# Sequence variants of a minibinder for a ParA-family domain

The target is a CobQ/CobB/MinD/ParA nucleotide binding domain-containing protein from Sulfolobaceae.

Target sequence: MLRLRFKSLKKRNIIIMLGINIISLKGGIGKSFIAFQLAKKLSKNRNVVIIDRSLSRTLSNYFNIKDEFPNGDYKKDIDNIPLVNLGCSRNFLSLDIGKIVEEYRKYKDYDVIIVDNPPLFSDECFEKNLIAWINAFNEYSYKAIPILAPPDEIIDYTMRLMLPINDFLSDLIQKNLGFKSTRLFNPLAIIVNEVTASYQINFENIRKYFRDTLIITIPFDKKILLNPYNVDIKELDPLVEYLSTLI

Starting binder: MSIQEIAEDFDELKKSSEPGEILLVEDYLATPREDGSILILKRIKSSENGEYELKAYEYDEDGNLEPVNIEDLELTEAEEKLAEEAVRRKF

Folding the sequences together gives this model.
Amino acid sequence: MLRLRFKSLKKRNIIIMLGINIISLKGGIGKSFIAFQLAKKLSKNRNVVIIDRSLSRTLSNYFNIKDEFPNGDYKKDIDNIPLVNLGCSRNFLSLDIGKIVEEYRKYKDYDVIIVDNPPLFSDECFEKNLIAWINAFNEYSYKAIPILAPPDEIIDYTMRLMLPINDFLSDLIQKNLGFKSTRLFNPLAIIVNEVTASYQINFENIRKYFRDTLIITIPFDKKILLNPYNVDIKELDPLVEYLSTLI
Amino acid sequence: MSIQEIAEDFDELKKSSEPGEILLVEDYLATPREDGSILILKRIKSSENGEYELKAYEYDEDGNLEPVNIEDLELTEAEEKLAEEAVRRKF
């Protein structure tokens, strides 16, 4: 009985893509660069899309996407990776949420959706975007890769400020679906960028919150800063390998 | 997280829930039962033919966690709804 019903349900629109939220406390620490490099590595044998939600439109500006969703030329293919300038502005806040849901649903058959988010506490669009995401994909787990940078006290502060995300997600799910929930914030990995050769990170500032999470460090390198979108960041390779097991 | 830790979180959520309510922890769904146990489900992708299966567990009042075959259970209407949700929803 139930097995036959499951076989019938498998023919429906089952969403299998991996959504990855690239997040940070503040700008200026290479978040958009890392999001693009991760997308590029994953796209070698997968369909990947990048959603630009950043406040400064960093990726959209770099790749000359002048228009913002939903009007005009708000998306562009970069090496077979669609880059969508979704934004987070007064325009986004005024949109009918159904338009955002429709745009997201265009990518339901992609393997990976990478979202370059605004800084956590400057993101006025966070709730509206999450509601649209849940409606588009029926996905409640907020899978994320926090981007951090030295010093250790900023790392610790950032990790502490991310903890309320669980409560926010639980409240959102309860309000919109009536389900009680916990542990919906899911850091797939944590990246510490801009690590100088002489700086030793105290990883307990991270591991006391997420004991088993993969931690990647990316060195501070002037050559990367000069050409951030044209370099190969080898330190991302273990993360790409891990994410590949989830797809 | 281990399935034991997942079940313990469901047990905490159960304290403010009614039997038949849908609860979420990570990528698991659950519902409390009338007898005080909890039915826990997760959708997994079979490595064979790419078909999806439901992995199921029962967590009793004494804290014993046992895998179960969902096909052998007589499901209530609420539990059938939970199973349909587990198949349809992505976590």

Every structure and binding outcome here comes from prediction, not measurement.

## Round 1: F91V

Q: The binder's last residue, F91, hydrogen bonds through its backbone to target K143. What does valine do?

A: It is computed to be neutral, so the starting design remains the reference, our running best. The bond survives, presumably because it needs no particular side chain.

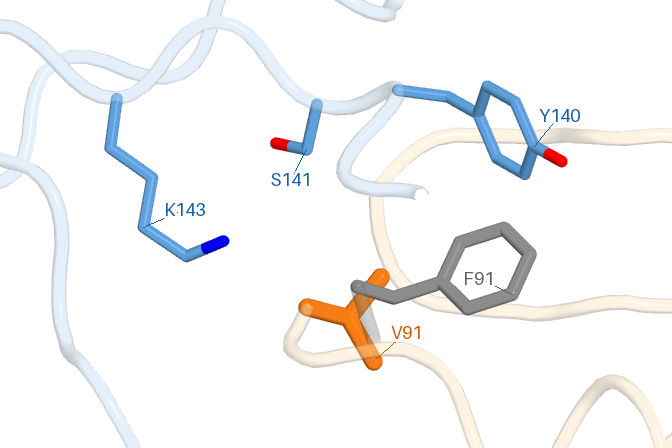
F91V near target Y140, S141 and K143, with the old side chain gray, the new one orange and target residues blue. Each close-up shows one of several predicted models, with close polar atoms joined by dashes; a bond that most other predictions lack is treated as absent in the text.

## Round 2: L13E+I22W+L24Y

Q: In the binder's first helix, L13 touches target K180 and S181. On its first strand, I22 meets target F179, while L24 rests against target Y140, F179 and S181. How do a charge and two aromatics fare?

A: They are computed to be strongly unfavorable, leaving no reliable pose. Crowding or a buried charge could be responsible.

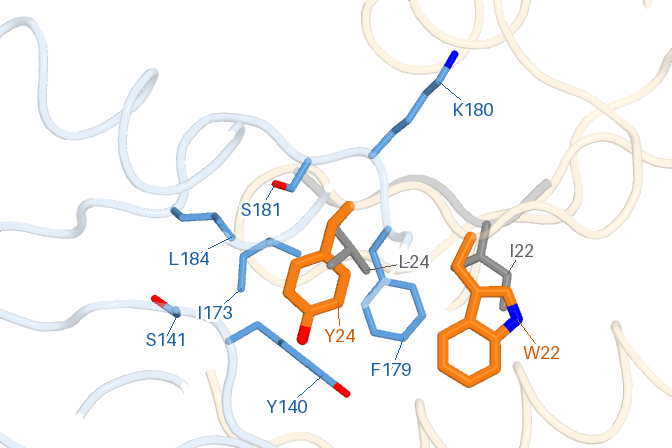
L24Y and I22W near target Y140, F179 and S181.

## Round 3: E85I

Q: E85, in the binder's second helix, grazes target Y140 and F179. What about isoleucine?

A: This replacement is computed to be favorable and enters the reference. I85 settles against target Y140, where a nonpolar side chain probably suits the aromatic surface better than a carboxylate.

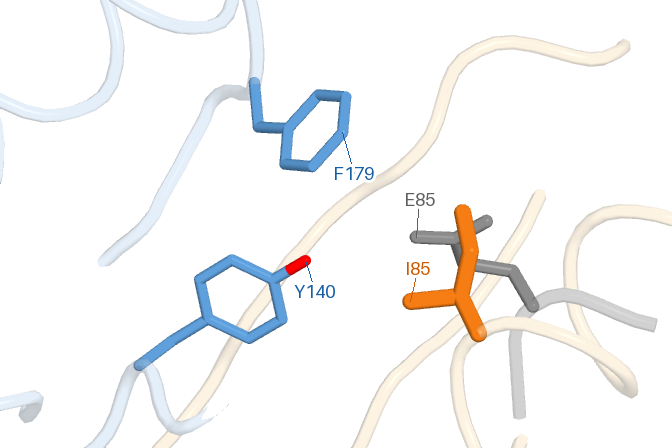
E85I beside target Y140 and F179.

## Round 4: L23G

Q: Binder L23, on the first strand, only brushes target K180. What happens without its side chain?

A: Glycine is computed to be very unfavorable, and the pose becomes uncertain. So slight a contact hardly explains this; glycine may instead loosen the strand.

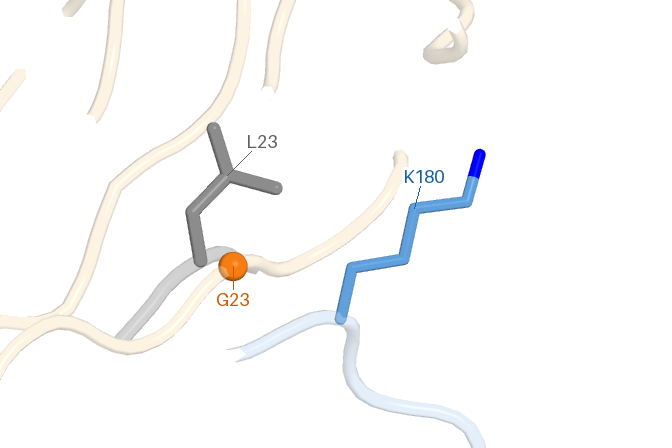
L23G beside target K180.

## Round 5: R88I

Q: R88, in the binder's tail, has no lasting target contact. How does isoleucine compare?

A: The swap is computed to be neutral and is left behind. I88 only skims target F137 and N138, probably too lightly to matter.

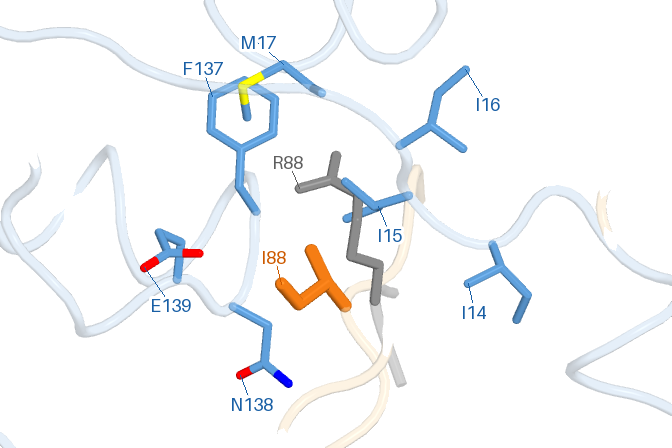
R88I near target F137, N138 and E139.

## Round 6: V25L+E26W+K90D

Q: Binder V25, on the first strand, touches target T182 and R183. Its loop neighbor E26 contacts target R183 and pairs with its backbone, while binder K90 has no steady partner. What follows from replacing all three?

A: The set is computed to be strongly unfavorable. L25 keeps valine's contacts, W26 reaches target L184 and N186, and D90 grazes the target around N135. Binder D9 loses target T182, but the contacts do not clearly explain the drop.

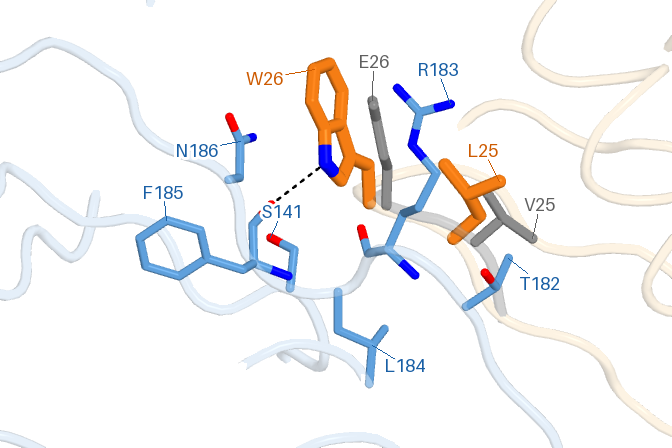
E26W and V25L near target T182, R183, L184 and N186.

## Round 7: L24Q

Q: Besides touching target Y140, F179 and S181, binder L24 pairs its backbone with target K180 and T182. How does glutamine fit?

A: It is computed to be highly unfavorable, with no dependable pose. A polar amide likely gives up water here for little return.

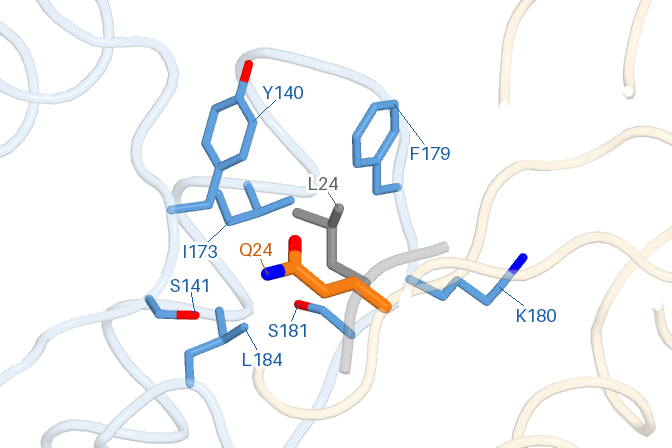
L24Q among target Y140, I173, F179 and L184.

## Round 8: S16D+L24Q+D27N

Q: Binder S16, in the first helix, makes a backbone hydrogen bond to target K180, and binder L24 meets the aromatic patch. Binder loop residue D27 bonds to target S141 and K143, near acidic E139. How does this combination fare?

A: It is computed to be strongly unfavorable, without a trustworthy pose. L24Q does that alone, so we learn little about its companions.

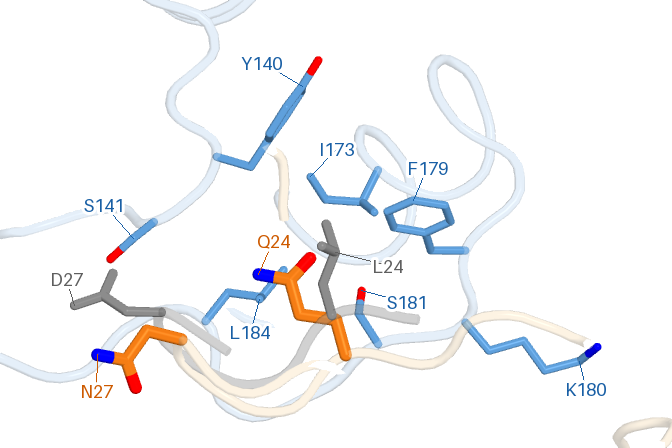
L24Q and D27N near target Y140, S141 and F179.

## Round 9: K90V

Q: Binder K90 sits in the tail without a regular partner. What does valine change?

A: The result is computed to be neutral, and lysine stays. V90 meets target I15, but binder R88 approaches target R12, and their repulsion may offset the packing.

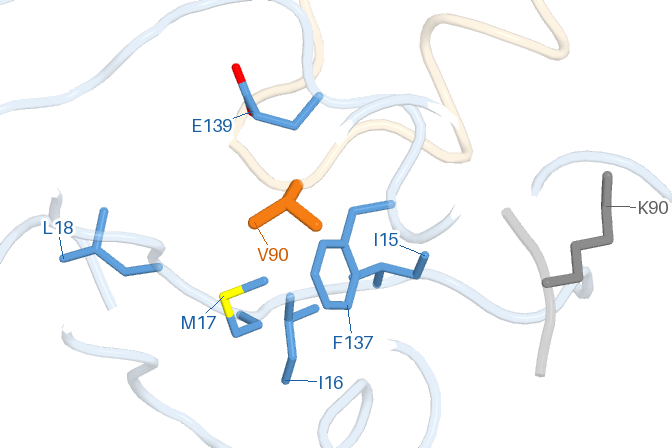
K90V near target I15, with the old binder laid onto the new pose.

## Round 10: L24I+E53L+I70M

Q: Binder L24 lies against target Y140 and F179. E53, on the binder's fourth strand, brushes target K10, and binder loop residue I70 touches target F6. What do three nonpolar replacements do?

A: Together they are computed to be neutral, so the reference stands. I24 and M70 preserve their predecessors' contacts, suggesting similar hydrophobic shapes are tolerated. L53 gains target K7, but the pose shifts and binder I85 and V87 lose packing.

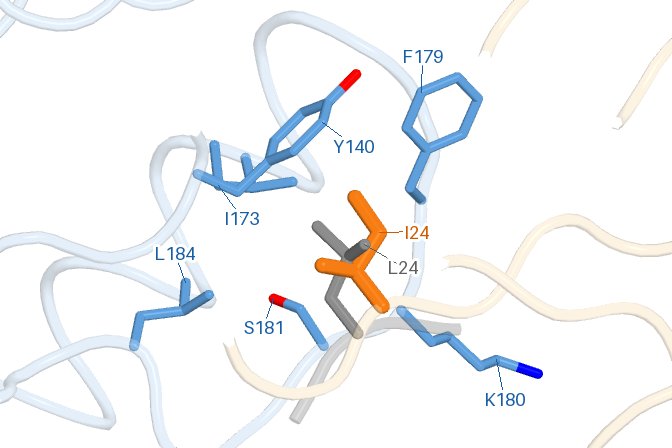
L24I among target Y140, F179 and S181.

## Round 11: K90I

Q: What if the binder's unpartnered K90 becomes isoleucine?

A: This too is computed to be neutral and is not kept. I90 touches target N138 while binder D9 loses packing with target R183, possibly an even trade.

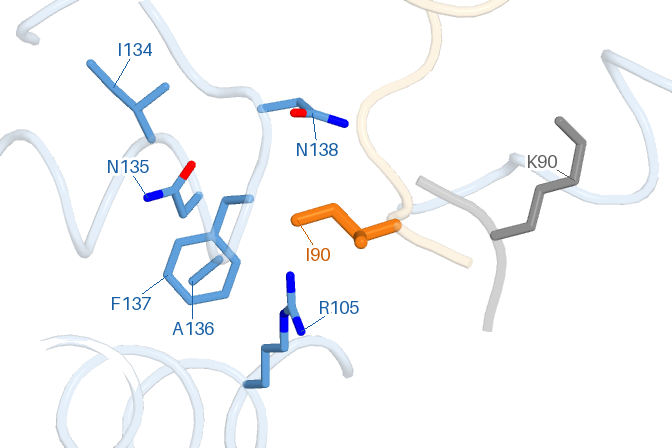
K90I near target N138, with the old binder laid onto the new pose.

## Round 12: L23Y+R43F+L54W

Q: On the binder's strands, L23 grazes target K180, R43 skims target I14 through I16, and L54 leans on target F6. How do aromatics compare?

A: They are computed to be very unfavorable, and no convincing pose emerges. The rings may crowd the fold or the interface, though none can be singled out.

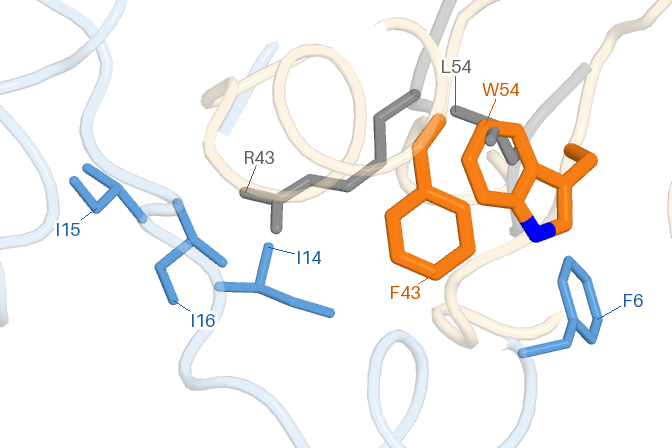
R43F and L54W near target F6, I14, I15 and I16.

## Round 13: D27N

Q: Binder D27 hydrogen bonds to target S141 and forms a salt bridge with target K143, close to target E139. What does asparagine do alone?

A: It is computed to be favorable and joins E85I in the reference. In a shifted pose, N27 hydrogen bonds to target E139 and the backbone of target Y140 and S141. Binder L24 also gains target L184, and binder L29 gains target F179. Relieving charge repulsion probably outweighs losing the salt bridge, a benefit L24Q may have masked in round 8.

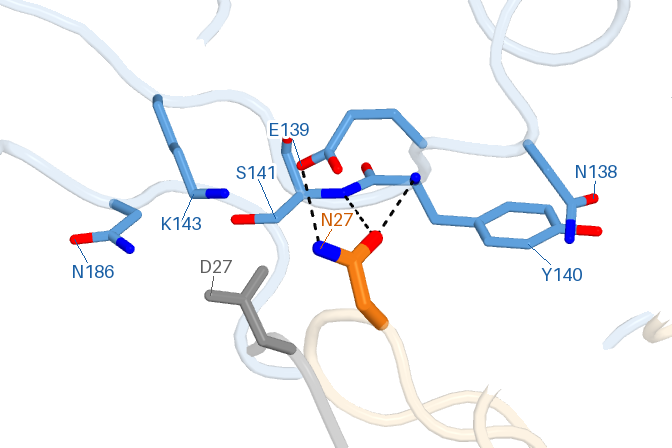
D27N near target E139, Y140, S141 and K143.

## Round 14: I44V

Q: I44, on the binder's third strand, touches target I14. What does trimming it do?

A: Valine is computed to be neutral, and isoleucine remains. V44 contacts target L9 and I14, so either size apparently serves.

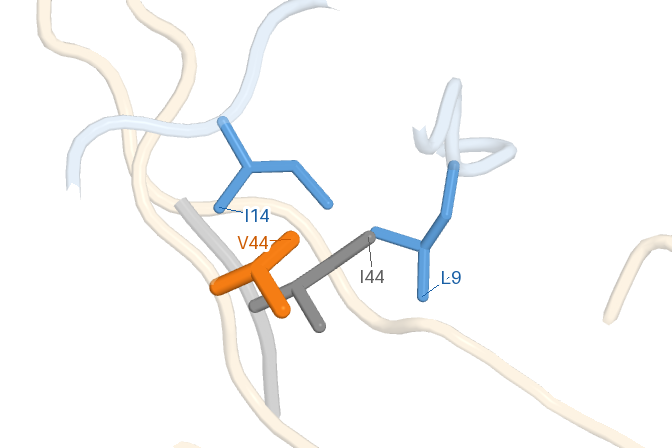
I44V beside target L9 and I14.

## Round 15: L13I+R89Q+F91D

Q: Binder L13 now touches target S181 and T182. In the binder's tail, R89 sits against like-charged target R105, while F91 touches target N135 and makes a backbone hydrogen bond to R105. How does this trio of replacements fare?

A: It is computed to be strongly unfavorable, leaving the pose unresolved. A beta-branched residue in the helix or the loss of the terminal ring might contribute.

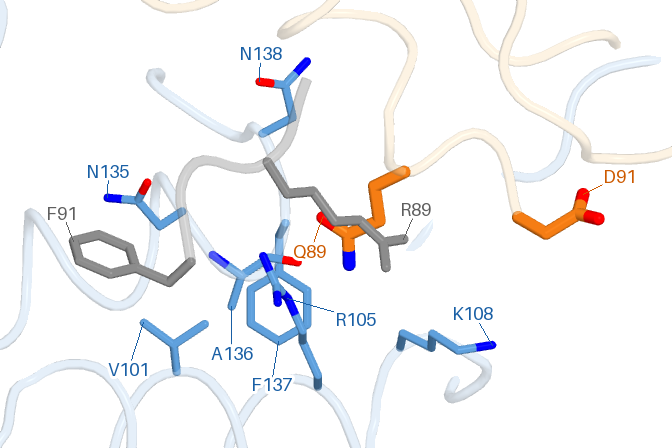
F91D and R89Q near target R105 and N135, with the variant laid onto the earlier design's pose.

## Round 16: D9E+R43L+R89P

Q: Binder D9, in the first helix, forms a salt bridge with target R183. Binder R43 now touches target N138, and binder R89 adjoins target R105. What happens when all three change?

A: The combination is computed to be favorable and becomes the reference. E9 keeps the salt bridge and L43 keeps target N138. P89 nestles against target I134 and N138, with a backbone hydrogen bond to target N135, although binder K45 and S47 lose polar contacts. Removing repulsion and stiffening the tail may help, but no replacement is tested alone.

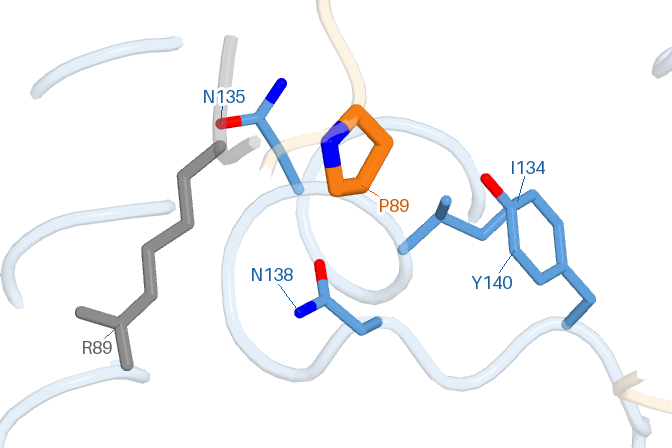
R89P near target I134, N135 and N138, with the old binder laid onto the new pose.

## What this target wants

The best design carries D9E+D27N+R43L+E85I+R89P. It is computed to be far more favorable than the start, with a confidently predicted interface.

Final binder: MSIQEIAEEFDELKKSSEPGEILLVENYLATPREDGSILILKLIKSSENGEYELKAYEYDEDGNLEPVNIEDLELTEAEEKLAEIAVRPKF

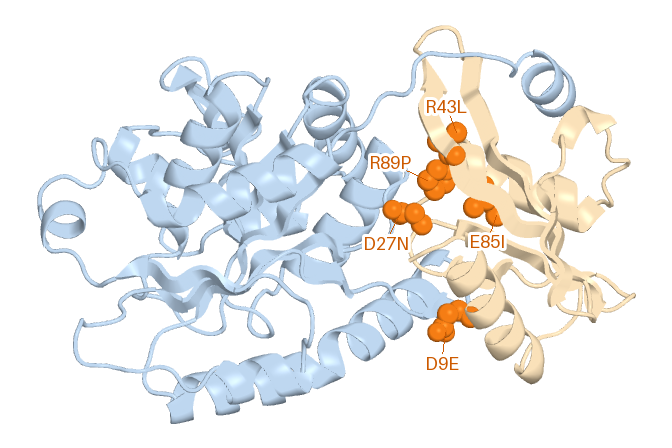
The final complex, with the target pale blue, the binder pale orange and side chains that differ from the start as orange spheres.

The predictions favor a binder strand, positions 22 to 25, that pairs with the target backbone at K180 and T182. They favor aliphatic side chains facing target Y140 and F179: leucine or perhaps isoleucine at binder 24, and isoleucine at 85. Near target E139, they prefer a neutral amide at binder 27.

Around that core, the favored model holds an acid at binder 9 against target R183, and hydrophobic residues at binder 44 and 54 against target I14 and F6. Binder E9, L43 and P89 are supported only as a set, while single hydrophobic swaps at 88, 90 and 91 offer no predicted gain.

The predictions argue against glycine at binder 23, glutamine at 24, and loading the binder's strands with several bulky aromatics at once.